A glutamine on a strand of the target, a bacterial DUF6917 domain-containing protein, lay at the heart of this site, among hydrophobic side chains and loops rich in amides and acids. The binder was an antibody Fv. All structures and binding effects here were computed rather than measured, and may be mistaken.

Target sequence: MIQTVKRTVKRKVDGAFVALLFHKQQERGMRLIEFETRCVQAGEIHEIVTTTHHEAEKGDRIDRVGFLGFAEMKCGGVIGRGDAVMIQNQVIGHVLGFDDCHFPNHYNILISTQETMMADDLELEVEMLISFGAGN

Starting Fv: VH: EVQLVQSGAEVKKPGSSVKVSCKASGGTFRDYDISWVRQAPGQGLEWMGGIELNVGTTNYAQKFQGRVTITADESTSTAYMELSSLRSEDTAVYYCARESVLKPSEPIWGQGTLVTVSS VL: NFMLTQPHSVSESPGKTVTISCTRSSGKIVPILIYWYQQRPGSAPTTVIYRGNSRSSGVPDRFSGSIDSSSNSASLTISGLKTEDEADYYCQSYSLKTQTTVFGGGTKLTVL

Here is the predicted structure of the unmutated complex.
């Protein structure tokens, strides 16, 4: 299989979990917003959500989700669709897109994974590292 | 077309140290993680530790903490694993393996280096 | 720390299908962190499956990886067995908590 490679050159965005979530939903009803990128500043806190949806496009309904928690950004940068998402420096999945159902409080950063996961599925602890790097 | 070429076999006495090299060809060296894995005769694969070349961070298996040191030299595209205070139980084939963390790719293995520890 | 448990050996006839399991002892198995290696006698390991279900270059599609969340295990399935598939097979994953790599004990596959 030949994949189309979308080249992205950017700073890795670093963060840490500040609160953990322990639930999954099968019919959540999130929707991918139209924009594939989100500019972030240090100190912003956003929700980290896993999903088994893989090929969803903007406006698509996202139902199967697992909630990891909230992460504080430790630096500014751009998070975008296709970024490799690393927890403790291991890739767990890739950014699918964003949902803004809680705007202006925070965004939901949707991560495409093979299985929905909540915090205890990964044995997460507060202050564990998360980062978003070019997935190229 | 990436290859990992390791240094040759060594015979060592108990109490000494060994330093095995792993030279990478192809690709950009700093984009990868290098792991060191050993295999005693008739036994399975045992992870010893690794280095994240981009930032220089090392992680070691608890069993080898204090005895193993993993380093790298970007100018020569070479990673090193040094195991000190050798014992006869350290007789094994030592492998390096390379993986890109950010880009999808399969890990590539070196050919292995036999280290024999005998008195 | 968790362990990855594999059967010590499996055997099957040419042309048949074999499945090699890899069960994680604690914490949830994470599909994208699962790798499978093949090692023929006297040779270095080679990667067969990486990131759960991606086949390495040159590996035929009769090799596949899968995850069973209910048993907390990964599986390597080899269909259409050939005598050349006779080898040791190792699974591998990663501990996020300790930031360490974990290998399974290995499975000797015999093709008779």
């Amino acid at each position: 299989m030949i994949q189309t490679v979308k080249r992205t050159v950017k700073r890795k965005v670093d963060g840490a979990f500040v609160a953990l979530l322990f639930h999954k939903q099968q019919e959540r009803g999130m929707r991918l917003i139209e924009f594939e990128t989100r500019c972030v500043q240090a100190g912003e806190i956003h929700e980290i959500v896993t999903t088994t949806h893989h090929e969803a496009e903007k406006g698509d309904r996202i139902d199967r989700v697992g909630f990891l928690g909230f992460a504080e950004m430790k630096c500014g940068g751009v998070i975008g669709r296709g970024d490799a998402v690393m927890i403790q420096n291991q890739v767990i999945g890739h950014v699918l897109g964003f949902d803004d159902c809680h705007f202006p409080n925070h965004y939901n950063i949707l991560i495409s994974t093979q299985e929905t996961m909540m915090a205890d599925d990964l044995e997460l602890e507060v202050e564990m590292l998360i980062s978003f790097g070019a997935g190229n | 077309e990436v290859q990992l070429v390791q240094s040759g076999a060594e015979v060592k006495k108990p109490g000494s140290s060994v330093k095995v090299s792993c030279k990478a060809s192809g690709g950009t060296f700093r984009d990868y993680d290098i792991s060191w894995v050993r295999q005693a005769p008739g036994q399975g694969l045992e992870w010893m530790g690794g280095i994240e070349l981009n930032v220089g961070t090392t992680n070691y298996a608890q069993k080898f903490q204090g005895r193993v040191t993993i380093t790298a030299d970007e100018s020569t595209s070479t990673a090193y694993m040094e195991l000190s205070s050798l014992r006869s139980e350290d007789t094994a084939v030592y492998y390096c393996a390379r993986e890109s963390v950010l880009k999808p790719s399969e890990p590539i293995w070196g050919q292995g280096t036999l280290v024999t520890v005998s008195s | 720390n968790f362990m990855l448990t594999q059967p010590h050996s499996v055997s099957e006839s040419p042309g048949k299908t074999v499945t090699i399991s890899c069960t994680r002892s604690s914490g949830k198995i994470v599909p994208i962190l699962i790798y499978w290696y093949q090692q023929r006698p006297g040779s270095a390991p080679t990667t067969v499956i990486y990131r759960g279900n991606s086949r390495s270059s040159g590996v035929p599609d009769r090799f596949s990886g899968s995850i069973d969340s209910s048993s907390n295990s990964a599986s390597l399935t080899i269909s259409g067995l050939k005598t050349e598939d006779e080898a040791d097979y190792y699974c591998q994953s990663y501990s996020l908590k300790t930031q360490t790599t974990v290998f399974g004990g290995g499975t000797k596959l015999t093709v008779l």

Binder residues carry H: or L: for the heavy or light chain, and target residues have no prefix. Numbering is sequential along each chain.

The starting Fv, the first working design, relied on its light chain. L:Leu33, L:Tyr94 and L:Leu96 surrounded that glutamine, Gln90, while L:Lys28, L:Arg24 and L:Lys97 formed salt bridges with Asp121, Glu123 and Glu125, respectively.

L:S26D/L:I32V/L:Y94F/L:L96D probably impaired binding severely, according to the prediction. L:Leu96 had nestled among Ile87, Gln88, Gln90, Ile92 and Leu122, and the variant could not be placed reliably. Burying a charge in that largely hydrophobic spot is a plausible cause, though the replacement was not isolated.

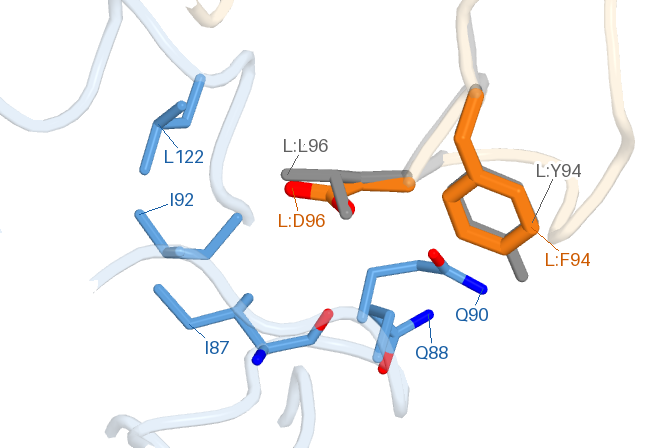
L:L96D and L:Y94F laid onto the earlier pose, with old side chains gray, new ones orange, and target Ile87, Gln88, Gln90, Ile92 and Leu122 blue. Each close-up shows one of several predicted models, with close polar atoms joined by dashes; the text goes by what most predictions agree on, which may be fewer bonds.

In terms of predicted binding, H:V101F/L:G27N/L:K28Y/L:L33Y was a long step backward from the working design. No dependable structure emerged. Tyrosine could not reproduce the salt bridge from L:Lys28 to Asp121, and a ring replacing L:Leu33 may have crowded Gln90 and Ile92.

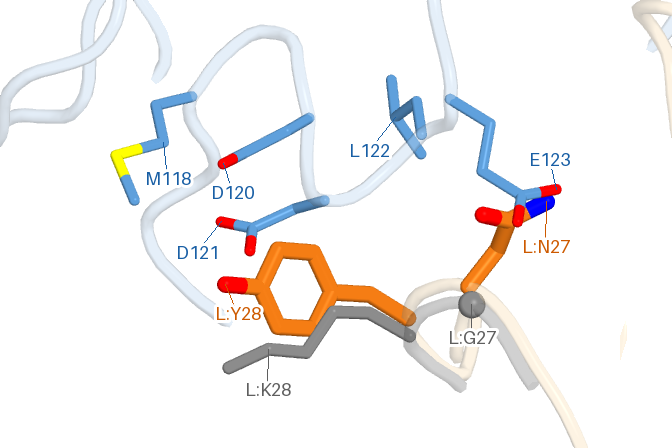
L:K28Y and L:G27N laid onto the earlier pose, near Asp121, Leu122 and Glu123.

Consider L:G27D/L:I32V/L:R51G/L:L96I. Computed affinity fell sharply, and the binding geometry became uncertain. Valine shortened a side chain that had rested on Val91 and Ile92, while isoleucine, branching nearer the backbone, may have fitted the niche of L:Leu96 poorly. The four effects could not be separated.

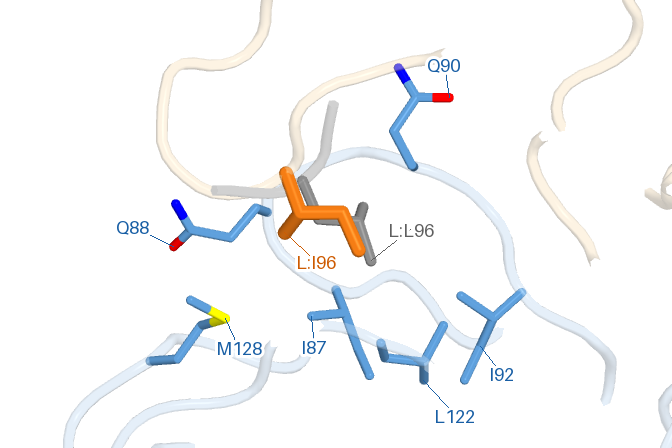
L:L96I among Ile87, Gln88, Gln90, Ile92 and Leu122.

Taken as a whole, L:G27R/L:Y94T/L:K97T/L:Q99H was predicted to bind far less tightly than the working design. L:Thr94 lost the tyrosine's contact with Gln90, and L:Thr97 touched Glu125 without the former salt bridge. The Fv shifted, and new hydrogen bonds, including one from L:His99 to Gln88, apparently did not compensate.

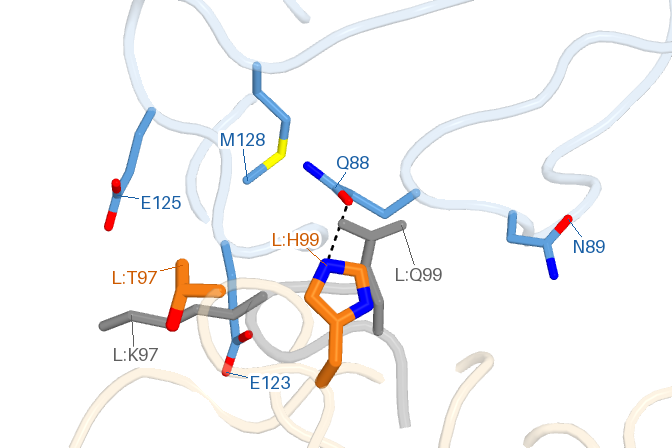
L:K97T and L:Q99H near Gln88, Glu125 and Met128.

L:I32P probably made no difference to modelled binding. Proline kept the contact with Ile92 and exchanged Val91 for Met117, one hydrophobic partner for another. Gains and losses elsewhere seemed to balance, and the starting Fv remained the working design.

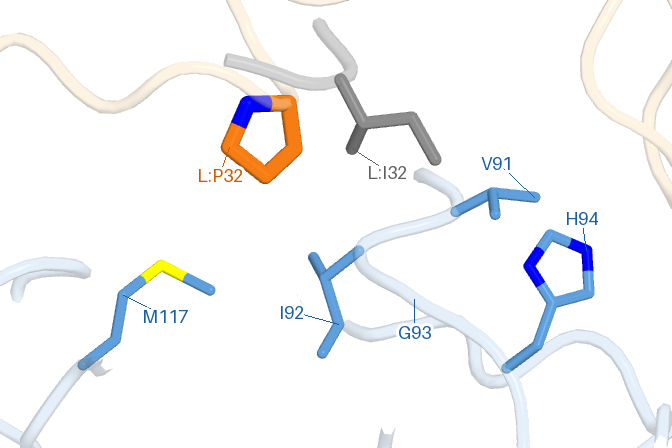
L:I32P beside Val91, Ile92 and Met117.

For predicted binding, L:K28H/L:I32Q/L:R51I/L:Y94L was a major setback. The complex was too uncertain to read. Histidine, being mostly neutral, would pair less well than lysine with Asp121, and glutamine brought a polar group to a position that had faced Val91 and Ile92. Either may have contributed.

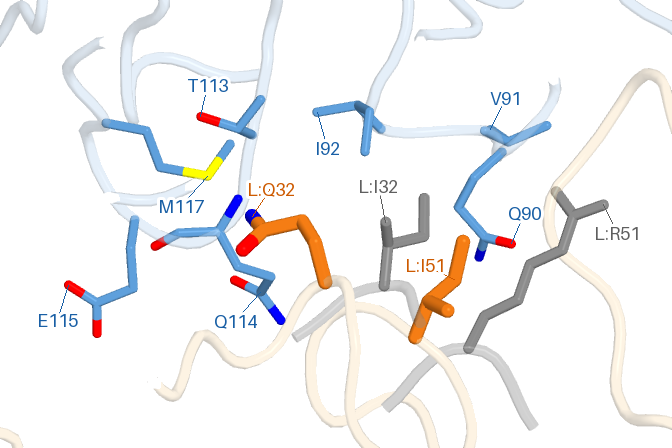
L:I32Q and L:R51I near Val91, Ile92, Gln114 and Met117.

Consider H:I34L. Relative to the working design, expected affinity was lowered. Neither side chain held a target contact, yet H:Leu102 came away from Met86, L:Pro31 from Gln114 and L:Leu33 from Ile92. This suggests an indirect effect through packing within the Fv.

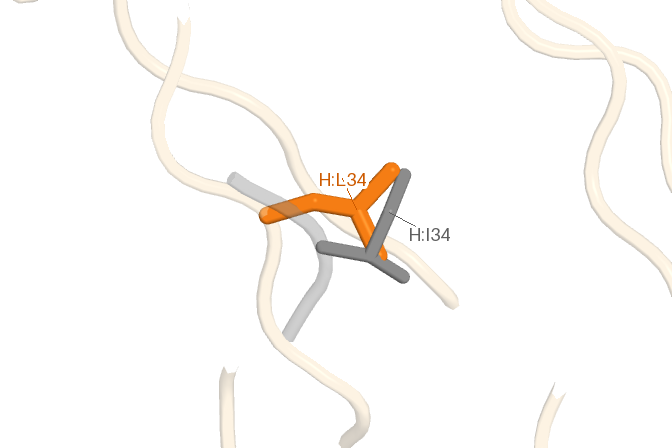
H:I34L, with no target residue close enough to draw.

Taken together, H:D33N/H:L102T/L:I32P may well have tightened binding, by the prediction, and this became the working design. Where aspartate had made no lasting contact, H:Asn33 hydrogen-bonded to both the backbone and side chain of Asn89. H:Thr102 gave up Met86, and L:Pro32 again met Ile92 and Met117. Since proline alone had been neutral, the amide's ability to donate hydrogen bonds is an attractive but unproven explanation.

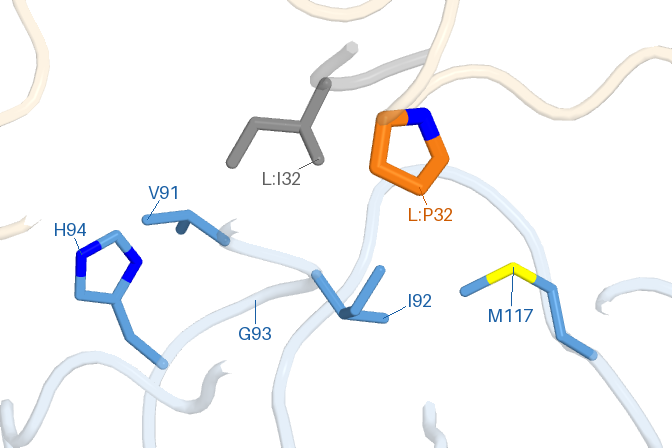
L:I32P against Val91, Ile92, His94 and Met117.

L:V30A/L:R51K/L:N53Y/L:Y94H probably left computed binding unchanged, and was not kept. L:Ala30 lost the valine's packing against Met117 and Asp121, whereas L:Tyr53 lay against Gln114 and bonded to Glu115. L:Lys51 hydrogen-bonded to the Val91 backbone, and L:His94 still leaned on Gln90. Opposing effects may have cancelled.

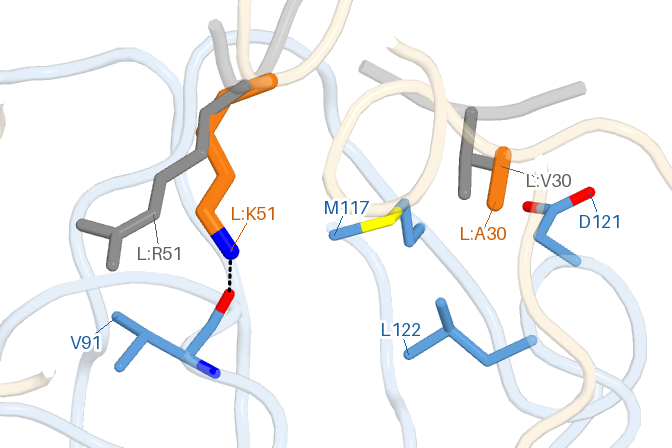
L:V30A and L:R51K near Val91, Met117, Asp121 and Leu122.

In terms of predicted binding, L:Y94N was an improvement, and it was carried forward. Tyrosine had only rested against Gln90, whereas asparagine hydrogen-bonded to it. This lone replacement earned the credit, plausibly because two amides offer each other matching donors and acceptors. L:Lys97 also gained contact with Met128, and H:Lys103 with Asn136.

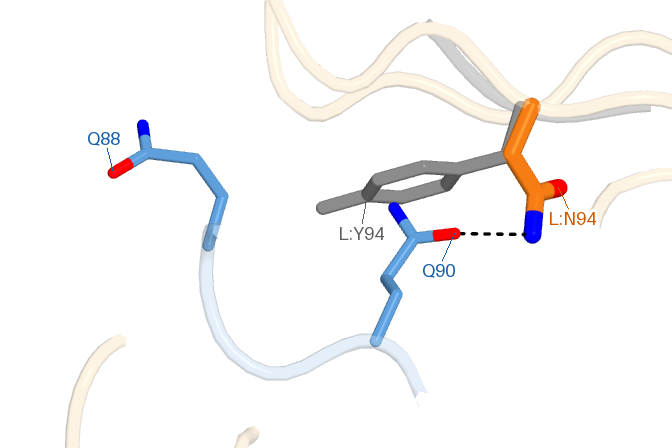
L:Y94N beside Gln88 and Gln90.

Consider L:Q99R. Modelled affinity was neither raised nor lowered, so the working design stood. Arginine stayed against Gln88 but lost the glutamine's hydrogen bond, perhaps offset by a backbone hydrogen bond gained between L:Leu96 and Gln88.

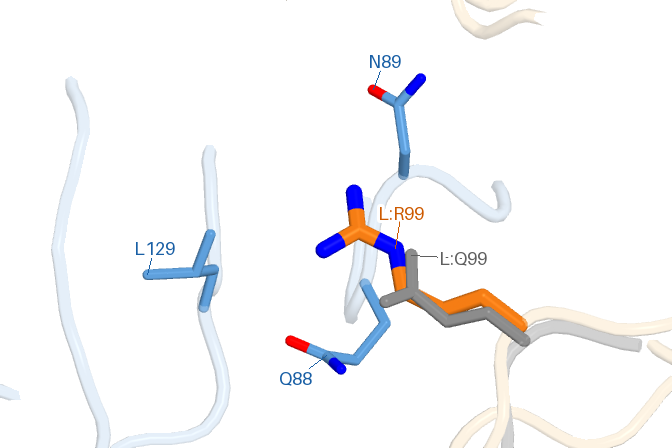
L:Q99R near Gln88, Asn89 and Leu129.

As a set, H:E52N/L:L33Y/L:Q99W was expected to bind much less tightly than the working design. No trustworthy arrangement was found. H:Glu52 and L:Gln99 had hydrogen-bonded to Asn89 and Gln88, respectively, and two large rings may have been hard to accommodate. Both variants containing L:L33Y had fared badly, though each carried other replacements.

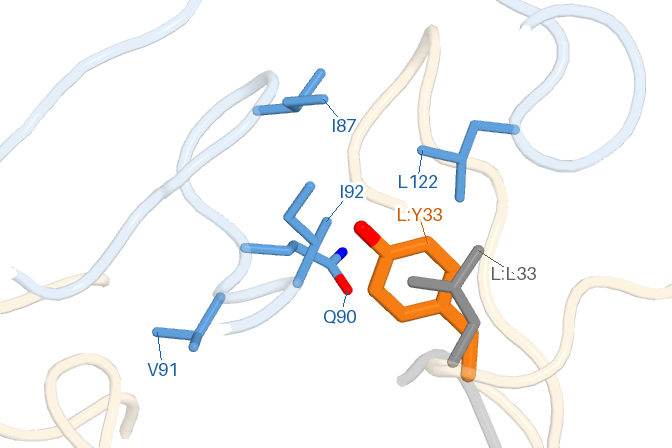
L:L33Y near Ile87, Gln90, Ile92 and Leu122.

H:R30S probably had no effect on predicted binding, and was not adopted. Neither arginine nor serine engaged the target, so this charge appeared dispensable.

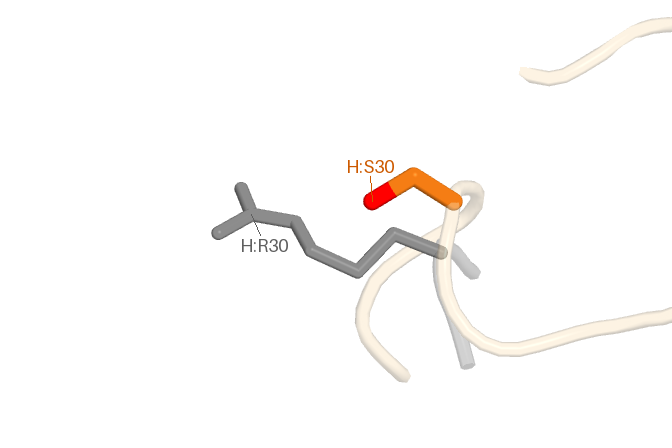
H:R30S, with no target residue within drawing range.

In computed binding, H:T28I/H:V55S/L:S54N/L:Q99R was a step forward, giving a new working design. Neither heavy-chain position held a target contact, and L:Asn54 merely grazed Gln114, as serine had. L:Arg99 repeated the exchange at Gln88 that had been neutral alone. The contacts did not explain the gain.

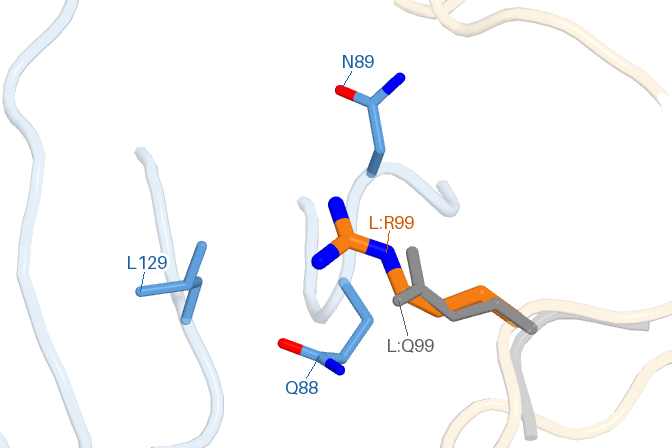
L:Q99R beside Gln88, Asn89 and Leu129.

Consider H:I28E/L:L33S/L:K97R. Relative to the working design, predicted affinity dropped. L:Arg97 preserved the contacts with Glu125 and Met128, and H:Glu28 stayed clear of the target. L:Ser33, however, lost the leucine's packing against Gln90, and the hydrogen bond from L:Tyr35 to Gln90 disappeared. A looser fit around that glutamine seems the likeliest cause.

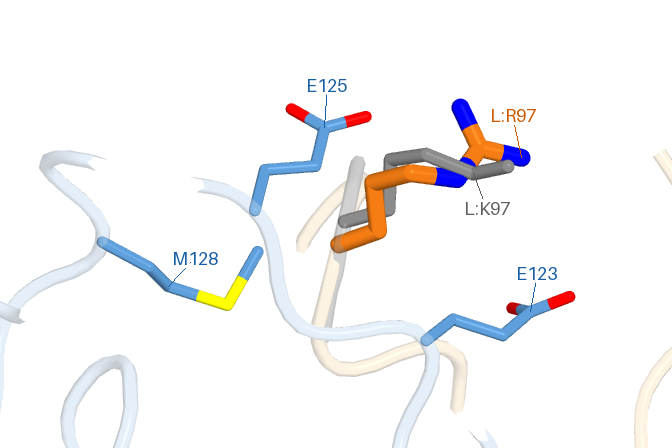
L:K97R near Glu123, Glu125 and Met128.

Taken alone, the L:K97L variant may well have matched the working design in modelled affinity, and was not retained. Leucine lay against Glu125 and Met128 just as lysine had, suggesting that in this design the hydrocarbon stem mattered more than the charge.

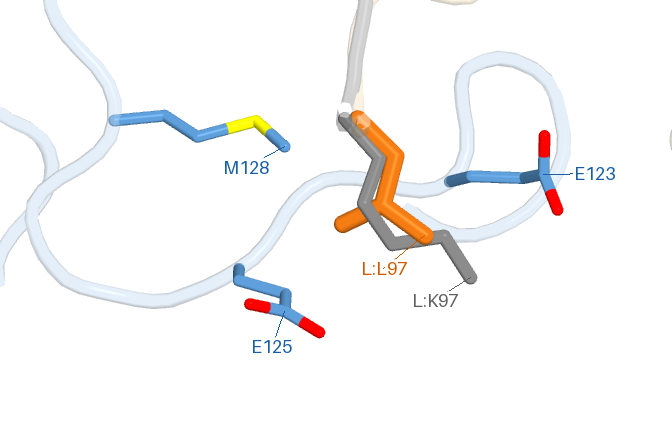
L:K97L near Glu123, Glu125 and Met128.

H:N33E/L:R51P/L:R99H probably weakened binding greatly, by the prediction. H:Glu33 lost both hydrogen bonds to Asn89, and that from H:Asn54 went too. L:Pro51 gave up the arginine's contacts with Val91 and Gln114. L:His99 gained a hydrogen bond to Gln88, apparently too little to offset losses on both chains.

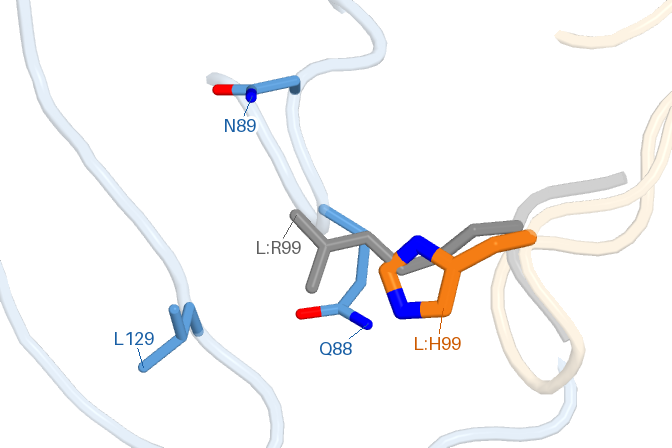
L:R99H near Gln88, Asn89 and Leu129.

The best design overall therefore carried H:T28I/H:D33N/H:V55S/H:L102T and L:I32P/L:S54N/L:Y94N/L:Q99R, and was predicted to bind far better than the starting Fv.

Final Fv: VH: EVQLVQSGAEVKKPGSSVKVSCKASGGIFRDYNISWVRQAPGQGLEWMGGIELNSGTTNYAQKFQGRVTITADESTSTAYMELSSLRSEDTAVYYCARESVTKPSEPIWGQGTLVTVSS VL: NFMLTQPHSVSESPGKTVTISCTRSSGKIVPPLIYWYQQRPGSAPTTVIYRGNNRSSGVPDRFSGSIDSSSNSASLTISGLKTEDEADYYCQSNSLKTRTTVFGGGTKLTVL

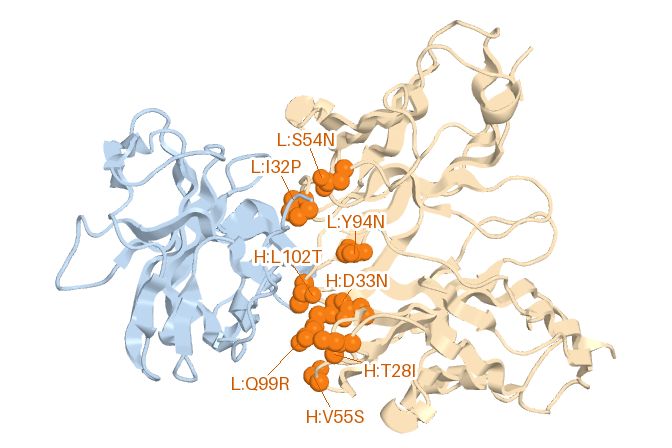
The final complex, with the target pale blue, the binder pale orange and side chains that differ from the start as orange spheres.

The predictions favored a binder that answered the target's amides with hydrogen-bonding partners: H:Asn33 and H:Asn54 at Asn89, L:Asn94 and L:Tyr35 at Gln90, and L:Asn53 at Gln114. Of these, only L:Asn94 was tested alone. They also favored compact nonpolar packing, with L:Leu96 against Ile87 and Leu122, L:Leu33 against Gln90, and L:Pro32 or the original isoleucine on Ile92. L:Arg51 covered Val91, while L:Lys28 and L:Arg24 supplied positive charge for Asp121 and Glu123. There was latitude at L:Lys97, which tolerated leucine, and at L:Arg99, where glutamine had served equally.

On the evidence of combined replacements, the predictions argued against an acid in place of H:Asn33, tyrosine or serine in place of L:Leu33, replacing L:Leu96 or L:Lys28, and losing the long basic side chain of L:Arg51. They also disfavored leucine at H:Ile34, so even conservative changes away from the interface deserve checking.